Designing a helical minibinder against a RelE/ParE family toxin

A protein surface crowded with carboxylates is comfortable in water, and a binder that covers it has to replace the solvation it takes away. The site considered here poses that problem: a helical face rich in aspartate, mixed with a few hydrophobic side chains. It belongs to a type II toxin-antitoxin system RelE/ParE family toxin from Micrococcales.

Target sequence: MSALSWREHPAAREEYLDALAWYDDQEAGLGDRLGDDLDNGVDFIREWPDSAPLYRGRQRIPRLRRKGTDVFPYGIIYFVRDDEVIVVAYAHERRRPGYWRKRLKDL

Starting binder, 70 residues: QLILGGNPKEQRREYRRLRRRVVREYYQRRRRAGSSSSSSEEERRRAERLYRAALATLERRYTALLEANQ

Structure prediction before any mutation:
């Protein structure tokens, strides 16, 4: 089965780029490694959109899920609507749970 | 530019790296453009045009690679 189309909230895209820049400042090349980790996560979600756990065990609307990254301490927060994956956040594990909730109004 | 070579997995990795670079350059141009002046607005529109052109070129090149792999 082919992978779903996808999009991301503008704040999530900004967050992604800021995170890559931060890791590059720590060590050259780490930003691209984080990028690969996040991109692999999105690829997985697009192919298996229902396999990741429900965010915090349950959700009403939208049905939010969280896919953790393989190497870096991030979670990809997303939901599916009209056969499209919508990424809400690339959340660092140390951020307050749900800090991205206001983004849902834009989606 | 897209580096054409290697197996499909390497091609996909390089495509993704180049795409990240295109997006990063767009955000840098938008940040440098600042806010509220007419020259800032022109620079923001130019950044958008360069971004769209770069993405279109990259997508065209990558699609050609995928077709060649078949």
């Amino acid at each position: 089965m082919s992978a779903l189309s996808w999009r991301e909230h503008p704040a999530a895209r900004e967050e992604y780029l800021d995170a890559l820049a931060w890791y590059d400042d720590q060590e050259a090349g780490l930003g691209d490694r984080l990028g690969d980790d996040l991109d692999n996560g999105v690829d997985f979600i697009r192919e298996w959109p229902d396999s990741a756990p429900l965010y915090r065990g349950r959700q009403r609307i939208p049905r939010l899920r969280r896919k953790g990254t393989d190497v870096f301490p991030y979670g990809i927060i997303y939901f599916v609507r009209d056969d499209e994956v919508i990424v809400v956040a690339y959340a660092h594990e140390r951020r307050r749970p749900g800090y991205w909730r206001k983004r849902l109004k834009d989606l | 530019q897209l580096i054409l070579g290697g197996n499909p997995k390497e091609q996909r990795r390089e495509y993704r790296r180049l795409r990240r670079r295109v997006v990063r350059e767009y955000y840098q141009r938008r940040r440098r453009a600042g806010s509220s002046s007419s020259s800032s607005e022109e620079e923001r529109r130019r950044a958008e045009r360069l971004y769209r052109a770069a993405l279109a070129t990259l997508e065209r090149r990558y699609t050609a690679l995928l077709e060649a792999n078949q």

Nothing here is measured; all structures and outcomes are a model's predictions. Each step is compared with the working design, the best so far, and substitutions always refer to the binder.

The starting binder engages the target through its first helix. Arg12 pairs with target Asp43, Arg16 meets target Asp39, Asn40 and Asp43, and Arg20 forms salt bridges with target Asp32, Asp36 and Asp39. Further along, Val23 and Tyr27 both rest against target Leu17.

The first step, R12Y/R20Q, comes out behind in the prediction. Both arginines formed salt bridges, Arg20 while also lying against target Tyr16 and Gly35, and the variant cannot be placed on the target with confidence. Losing two positive charges beside these aspartates is a plausible cause, though their shares cannot be separated.

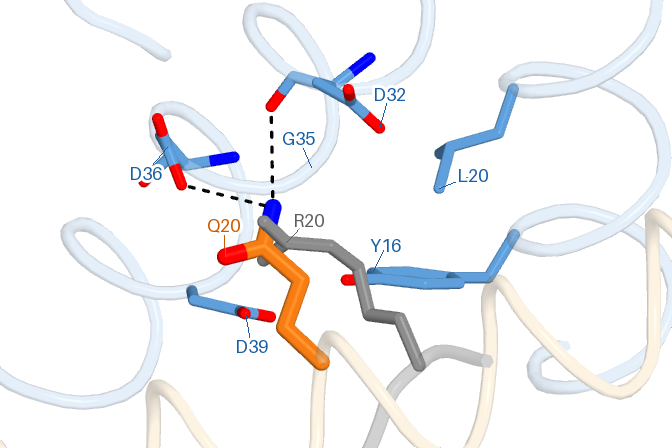
R20Q near target Tyr16, Asp32, Asp36 and Asp39, with the old side chain gray, the new one orange and target residues blue. In every panel, a dashed line is a polar contact in that particular model; some don't hold up in repeat predictions, and the text doesn't count them.

Next, R12K/Y27L comes out ahead in the prediction and becomes the working design. Lys12 keeps the salt bridge to target Asp43, and Leu27 covers target Glu14 and Leu17 as the tyrosine did. Elsewhere, binder Arg19 gains contacts with target Trp6 and Glu8, and Arg20 a hydrogen bond to target Tyr16. The pair may let the helix settle better, but neither substitution can be credited alone.

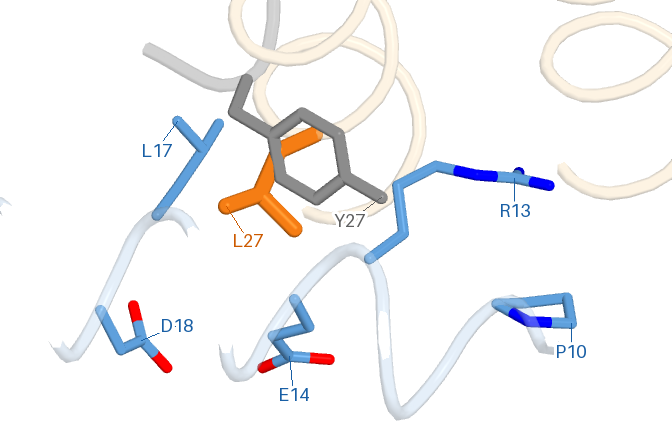
Y27L beside target Glu14, Leu17 and Asp18.

With R19K/E48D, the design falls behind in the prediction. Arg19 lay against target Trp6 and paired with Glu8, while Glu48, on the binder's second helix, paired with target Arg13. Neither replacement holds a steady contact, and the binder shifts. Both keep their charge but are shorter, which suggests that reach matters for at least one.

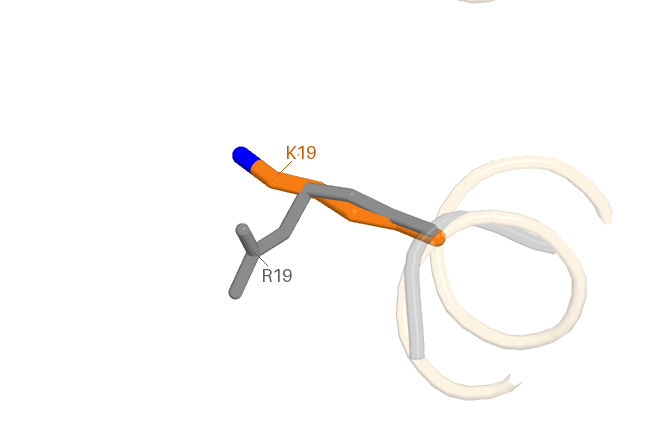
R19K, with the old binder laid onto the new pose and no target residue close enough to draw.

R16A, on its own, lands far behind in the prediction. Arg16 bridged target Asp39 and Asp43 and donated a hydrogen bond to Asn40. A methyl group can do none of this, and the model finds no reliable pose, suggesting that this arginine is an anchor.

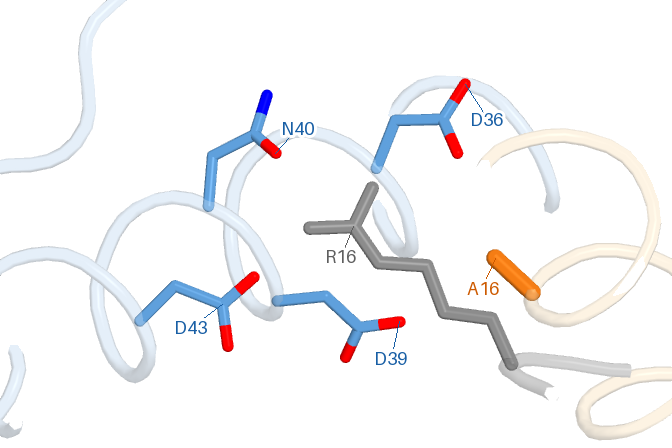
R16A near target Asp39, Asn40 and Asp43.

For L58D, the prediction puts the variant far behind. Leu58, in the second helix, has no lasting contact with the target, so the interface does not explain why confidence in the pose disappears. One possibility is that a charge here disturbs packing within the binder itself.

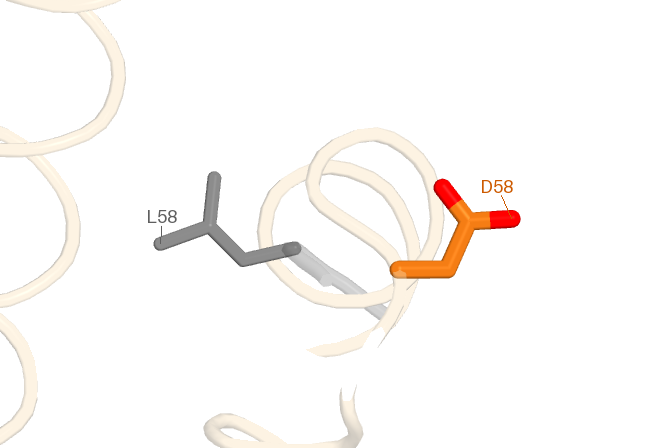
L58D laid onto the earlier design's pose, with no target residue close enough to draw.

Q11R/L27R comes out behind in the prediction. Position 11 stays clear of the target with either side chain. Arg27 retains the leucine's packing on target Glu14 and Leu17, and adds salt bridges to Glu14 and Asp18 and a hydrogen bond to the Glu14 backbone. These contacts do not account for the setback; extra ion pairs in a model are no guarantee of improvement.

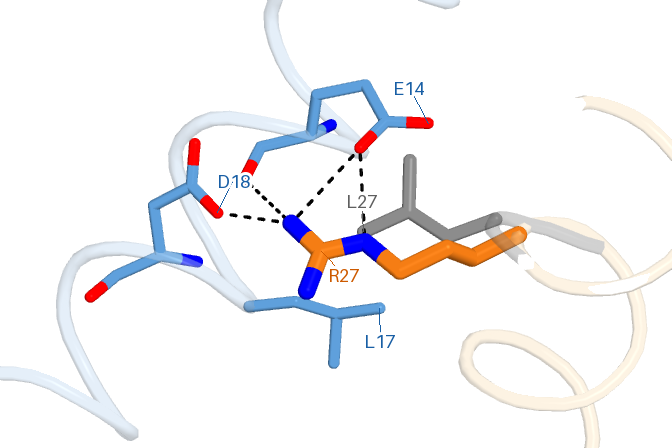
L27R beside target Glu14, Leu17 and Asp18.

The single substitution R19F ends up far behind in the prediction, with no dependable placement. A phenyl ring could in principle pack against target Trp6, as Arg19 did, but it cannot pair with Glu8. Packing alone seems insufficient in this arrangement.

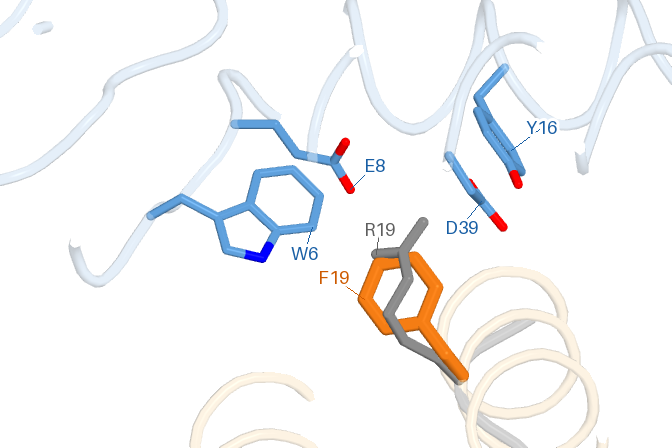
R19F laid onto the earlier design's pose, near target Trp6, Glu8, Tyr16 and Asp39.

Combining R19T/L27I leaves the design far behind in the prediction. The model no longer settles on a complex. Threonine lacks the length and charge with which Arg19 reached target Trp6 and Glu8, while isoleucine changes the shape presented to target Glu14 and Leu17. Both are also beta-branched, which helices tend to disfavor, so several causes are possible.

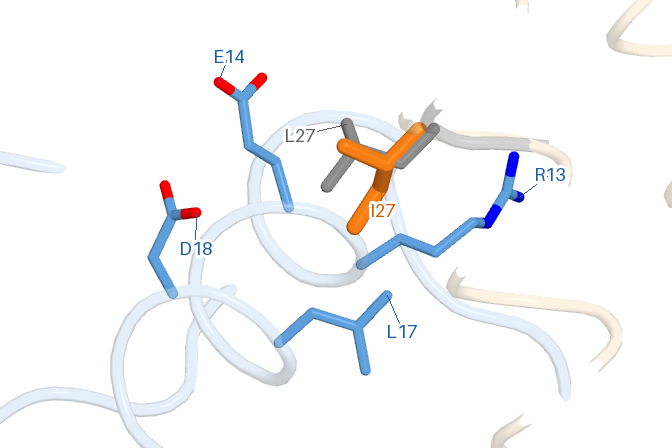
L27I laid onto the earlier design's pose, near target Arg13, Glu14, Leu17 and Asp18.

R20Y comes out far behind in the prediction. Arg20 paired with target Asp36 and Asp39, hydrogen-bonded to Tyr16 and the backbone of Gly35, and packed on both. With tyrosine there is no trustworthy pose. A neutral, rigid ring is probably a poor stand-in for a guanidinium group that serves several acceptors at once.

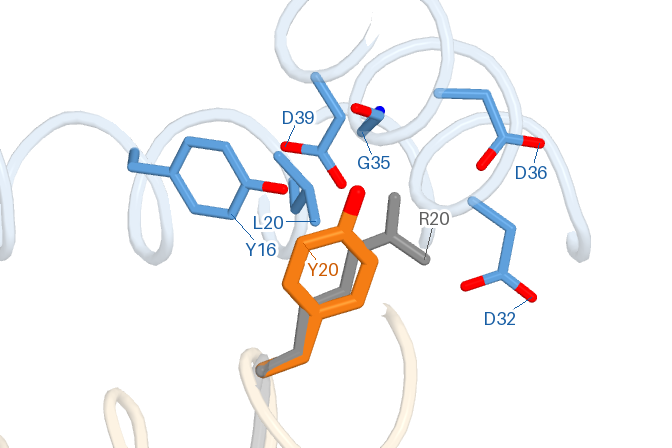
R20Y laid onto the earlier design's pose, near target Tyr16, Gly35, Asp36 and Asp39.

The prediction places R19L/L27R far behind, and the binder's position becomes uncertain. Leucine cannot reproduce the salt bridge from Arg19 to target Glu8. Since an earlier variant with Arg27 still docked against target Glu14 and Leu17, suspicion falls mainly on position 19, although this step does not isolate it.

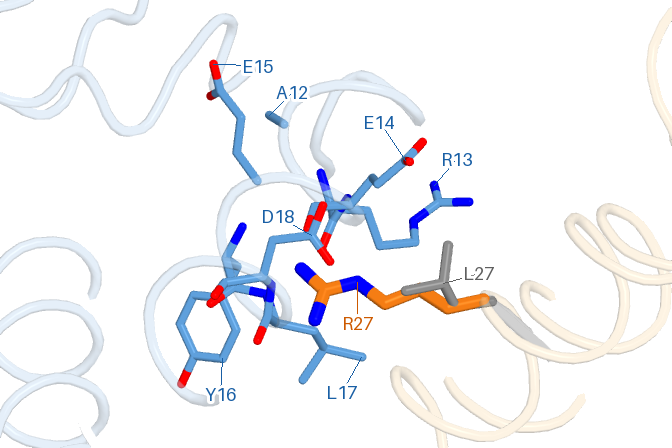
L27R laid onto the earlier design's pose, near target Glu14, Leu17 and Asp18.

R19D finishes far behind in the prediction. It puts a short carboxylate where arginine met target Trp6 and Glu8, and no convincing pose emerges. Repulsion from Glu8 may contribute, but neutral replacements also fared badly, so the common explanation is more likely the loss of arginine's combined reach and charge.

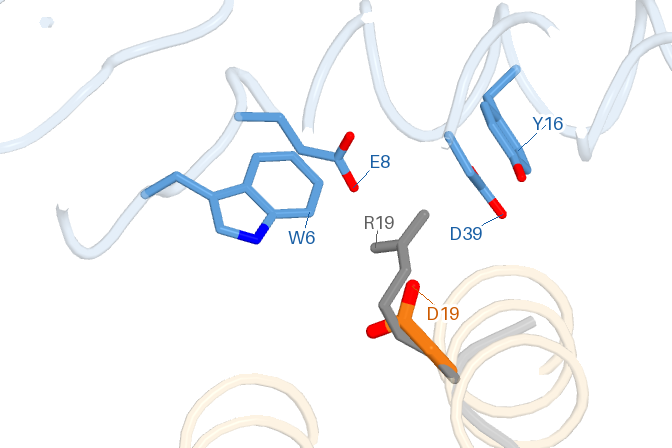
R19D laid onto the earlier design's pose, near target Trp6, Glu8, Tyr16 and Asp39.

V23D comes out far ahead in the prediction and is carried forward. Val23 merely packed against target Arg13 and Leu17; Asp23 forms a salt bridge with that arginine and still touches the leucine. The binder shifts, bringing its own Arg13 onto target Asp36 and its Arg17 onto target Asp32. Binder Arg19 gives up target Trp6 and Glu8, and Arg16 its hydrogen bond to target Asn40. Matching a positive residue on this acidic face appears to favor a better register for the whole helix.

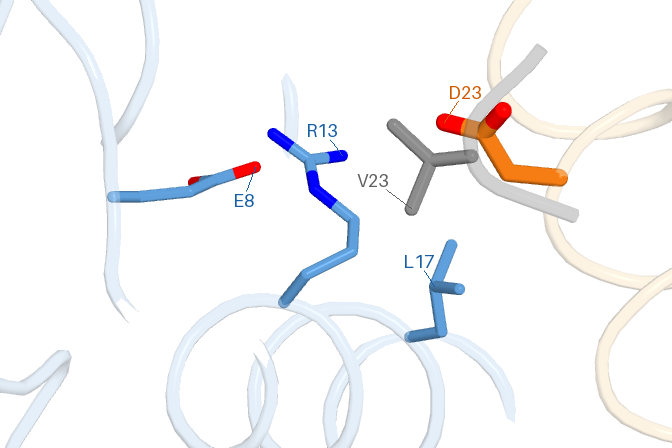
V23D near target Glu8, Arg13 and Leu17.

Against this new working design, R16Y/R24H is far behind in the prediction. Tyr16 still leans on target Asp39 but loses the arginine's salt bridges to Asp39 and Asp43. His24, shorter and mostly uncharged, drops the link to target Asp24. Either loss could matter, and the first agrees with the alanine result at position 16.

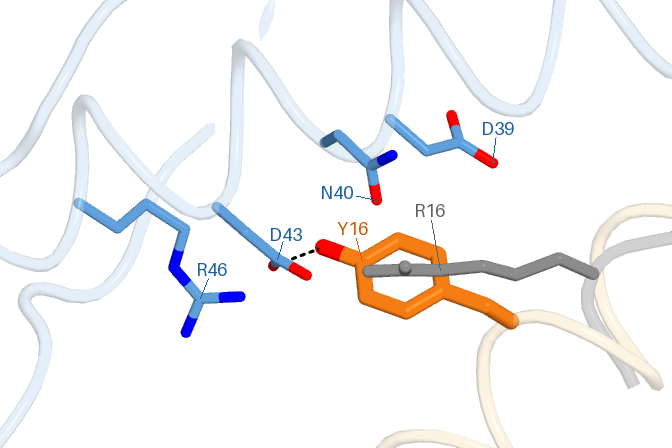
R16Y near target Asp39, Asn40, Asp43 and Arg46.

With R20Y/L27A, the variant comes out far behind in the prediction and lacks a credible docking position. Arg20 by now pairs with target Asp32, Asp36 and Asp39, and Leu27 covers target Glu14 and Leu17. Tyrosine at position 20 was already damaging alone, so this says little about alanine at 27.

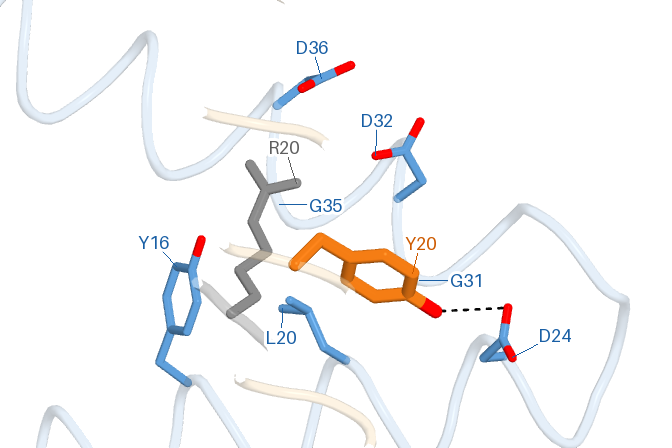
R20Y near target Tyr16, Leu20, Asp32, Gly35 and Asp36.

T63E comes out about level in the prediction, and the working design keeps its threonine. Neither side chain at this second-helix position holds a contact with the target, which fits the lack of a clear effect.

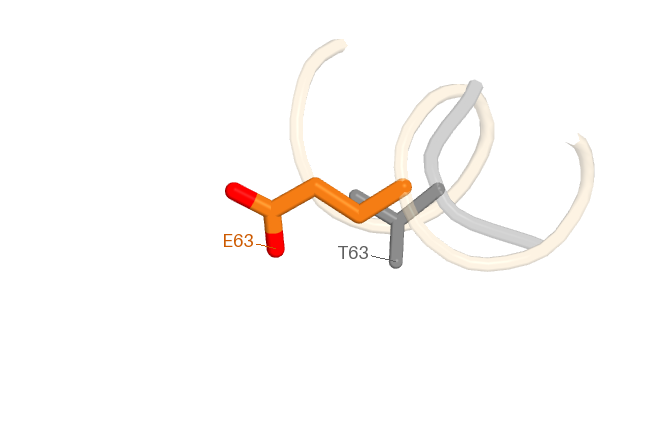
T63E, with no target residue close enough to draw.

R13Q/R20F trails far behind in the prediction. Glutamine removes the charge with which binder Arg13 met target Asp36, and phenylalanine offers neither the salt bridges nor the hydrogen bonds of Arg20. The pose is left unresolved, perhaps because both arginines served that same aspartate cluster.

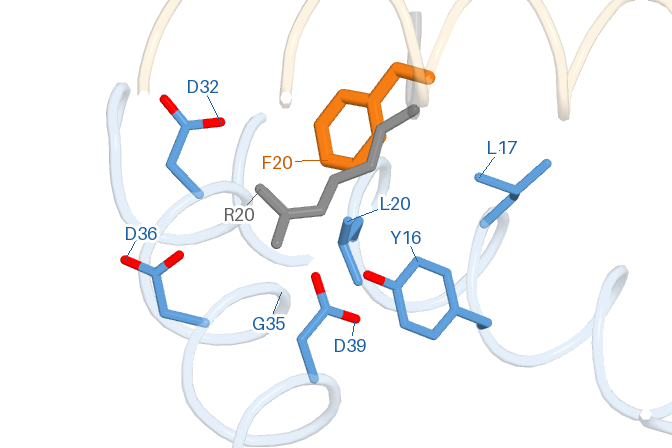
R20F near target Tyr16, Leu20, Asp32, Asp36 and Asp39.

Making D23V/L27R sends the design far behind in the prediction. Val23 returns to packing on target Arg13 and Leu17 without a salt bridge, and Arg27 again pairs with target Glu14 and Asp18. The binder moves, and its Arg13 and Arg17 leave target Asp36 and Asp32. This largely reverses the V23D shift, supporting the idea that Asp23 sets the register, though Arg27 may add to the loss.

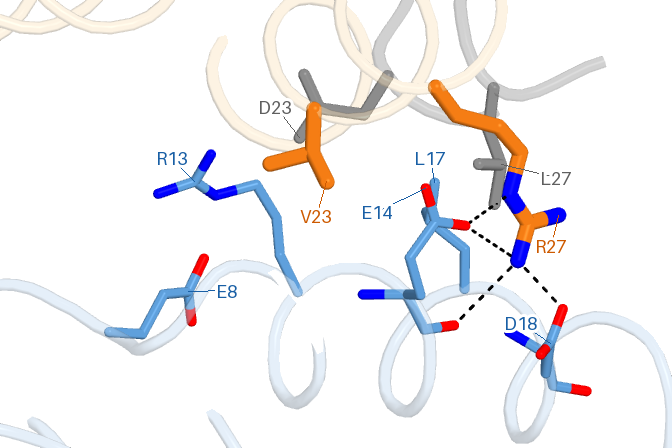
D23V and L27R near target Arg13, Glu14, Leu17 and Asp18.

R17N/R20N comes out far behind in the prediction. Asn17 only grazes target Asp32, with which the arginine had paired, and Asn20 exchanges a whole polar network for packing on target Leu17. As the helix moves, binder Arg16 also loses target Asp43, and binder Arg24 loses target Asp24. Short, neutral amides seem unable to hold it over the aspartates.

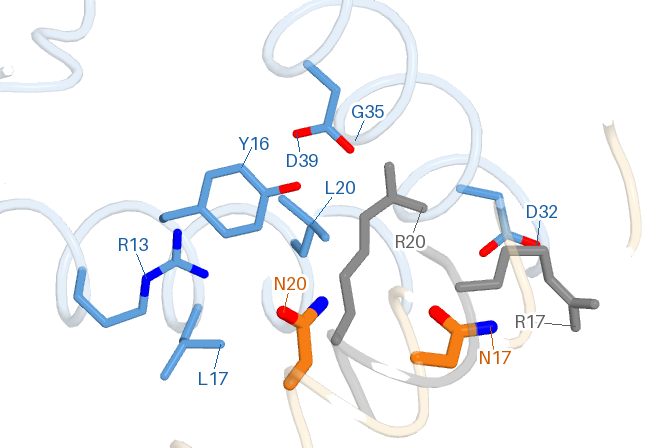
R17N and R20N near target Tyr16, Leu17, Asp32, Gly35 and Asp39.

The best design overall carries R12K/V23D/Y27L. It comes out far ahead of the start in the prediction, with a confidently modelled interface.

Final sequence: QLILGGNPKEQKREYRRLRRRVDREYLQRRRRAGSSSSSSEEERRRAERLYRAALATLERRYTALLEANQ

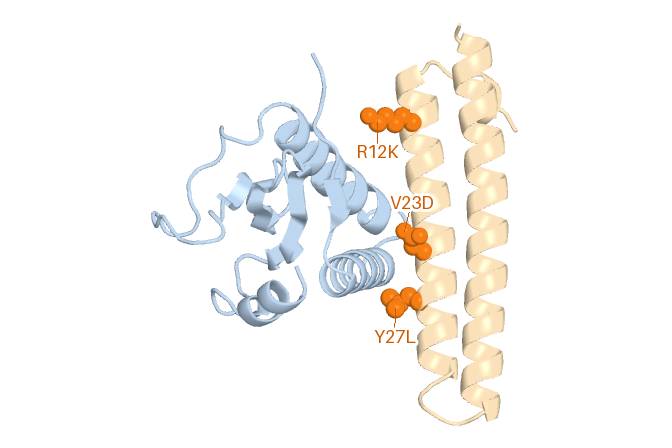
The final complex, with the target pale blue, the binder pale orange and side chains that differ from the start as orange spheres.

For this target, the predictions favor a helix that lines up arginines with the acidic face. Binder Arg16, spanning target Asp39 and Asp43, and Arg20, joining target Asp32, Asp36 and Asp39 to Tyr16 and Gly35, have the strongest support, since replacing either alone is very costly. Binder Arg13, Arg17 and Arg24 pair with target Asp36, Asp32 and Asp24 respectively, though they were changed only in combination. Arg31, never varied, reaches target Glu14 and Asp18.

Within that positive stripe, the predictions favor aspartate at binder position 23, opposite target Arg13. Leucine at 27 supplies packing on target Leu17, although its individual contribution is untested.

They argue against short or aromatic replacements for the central arginines, against aspartate in place of binder Leu58, and against expecting arginine at 27 to help simply because it adds salt bridges. Binder Arg19 is also best kept, with the caveat that its replacements all preceded the shift that removed its contacts. Above all, the predictions favor matching each charge to its local partner, even where that means placing an acid against a largely acidic target.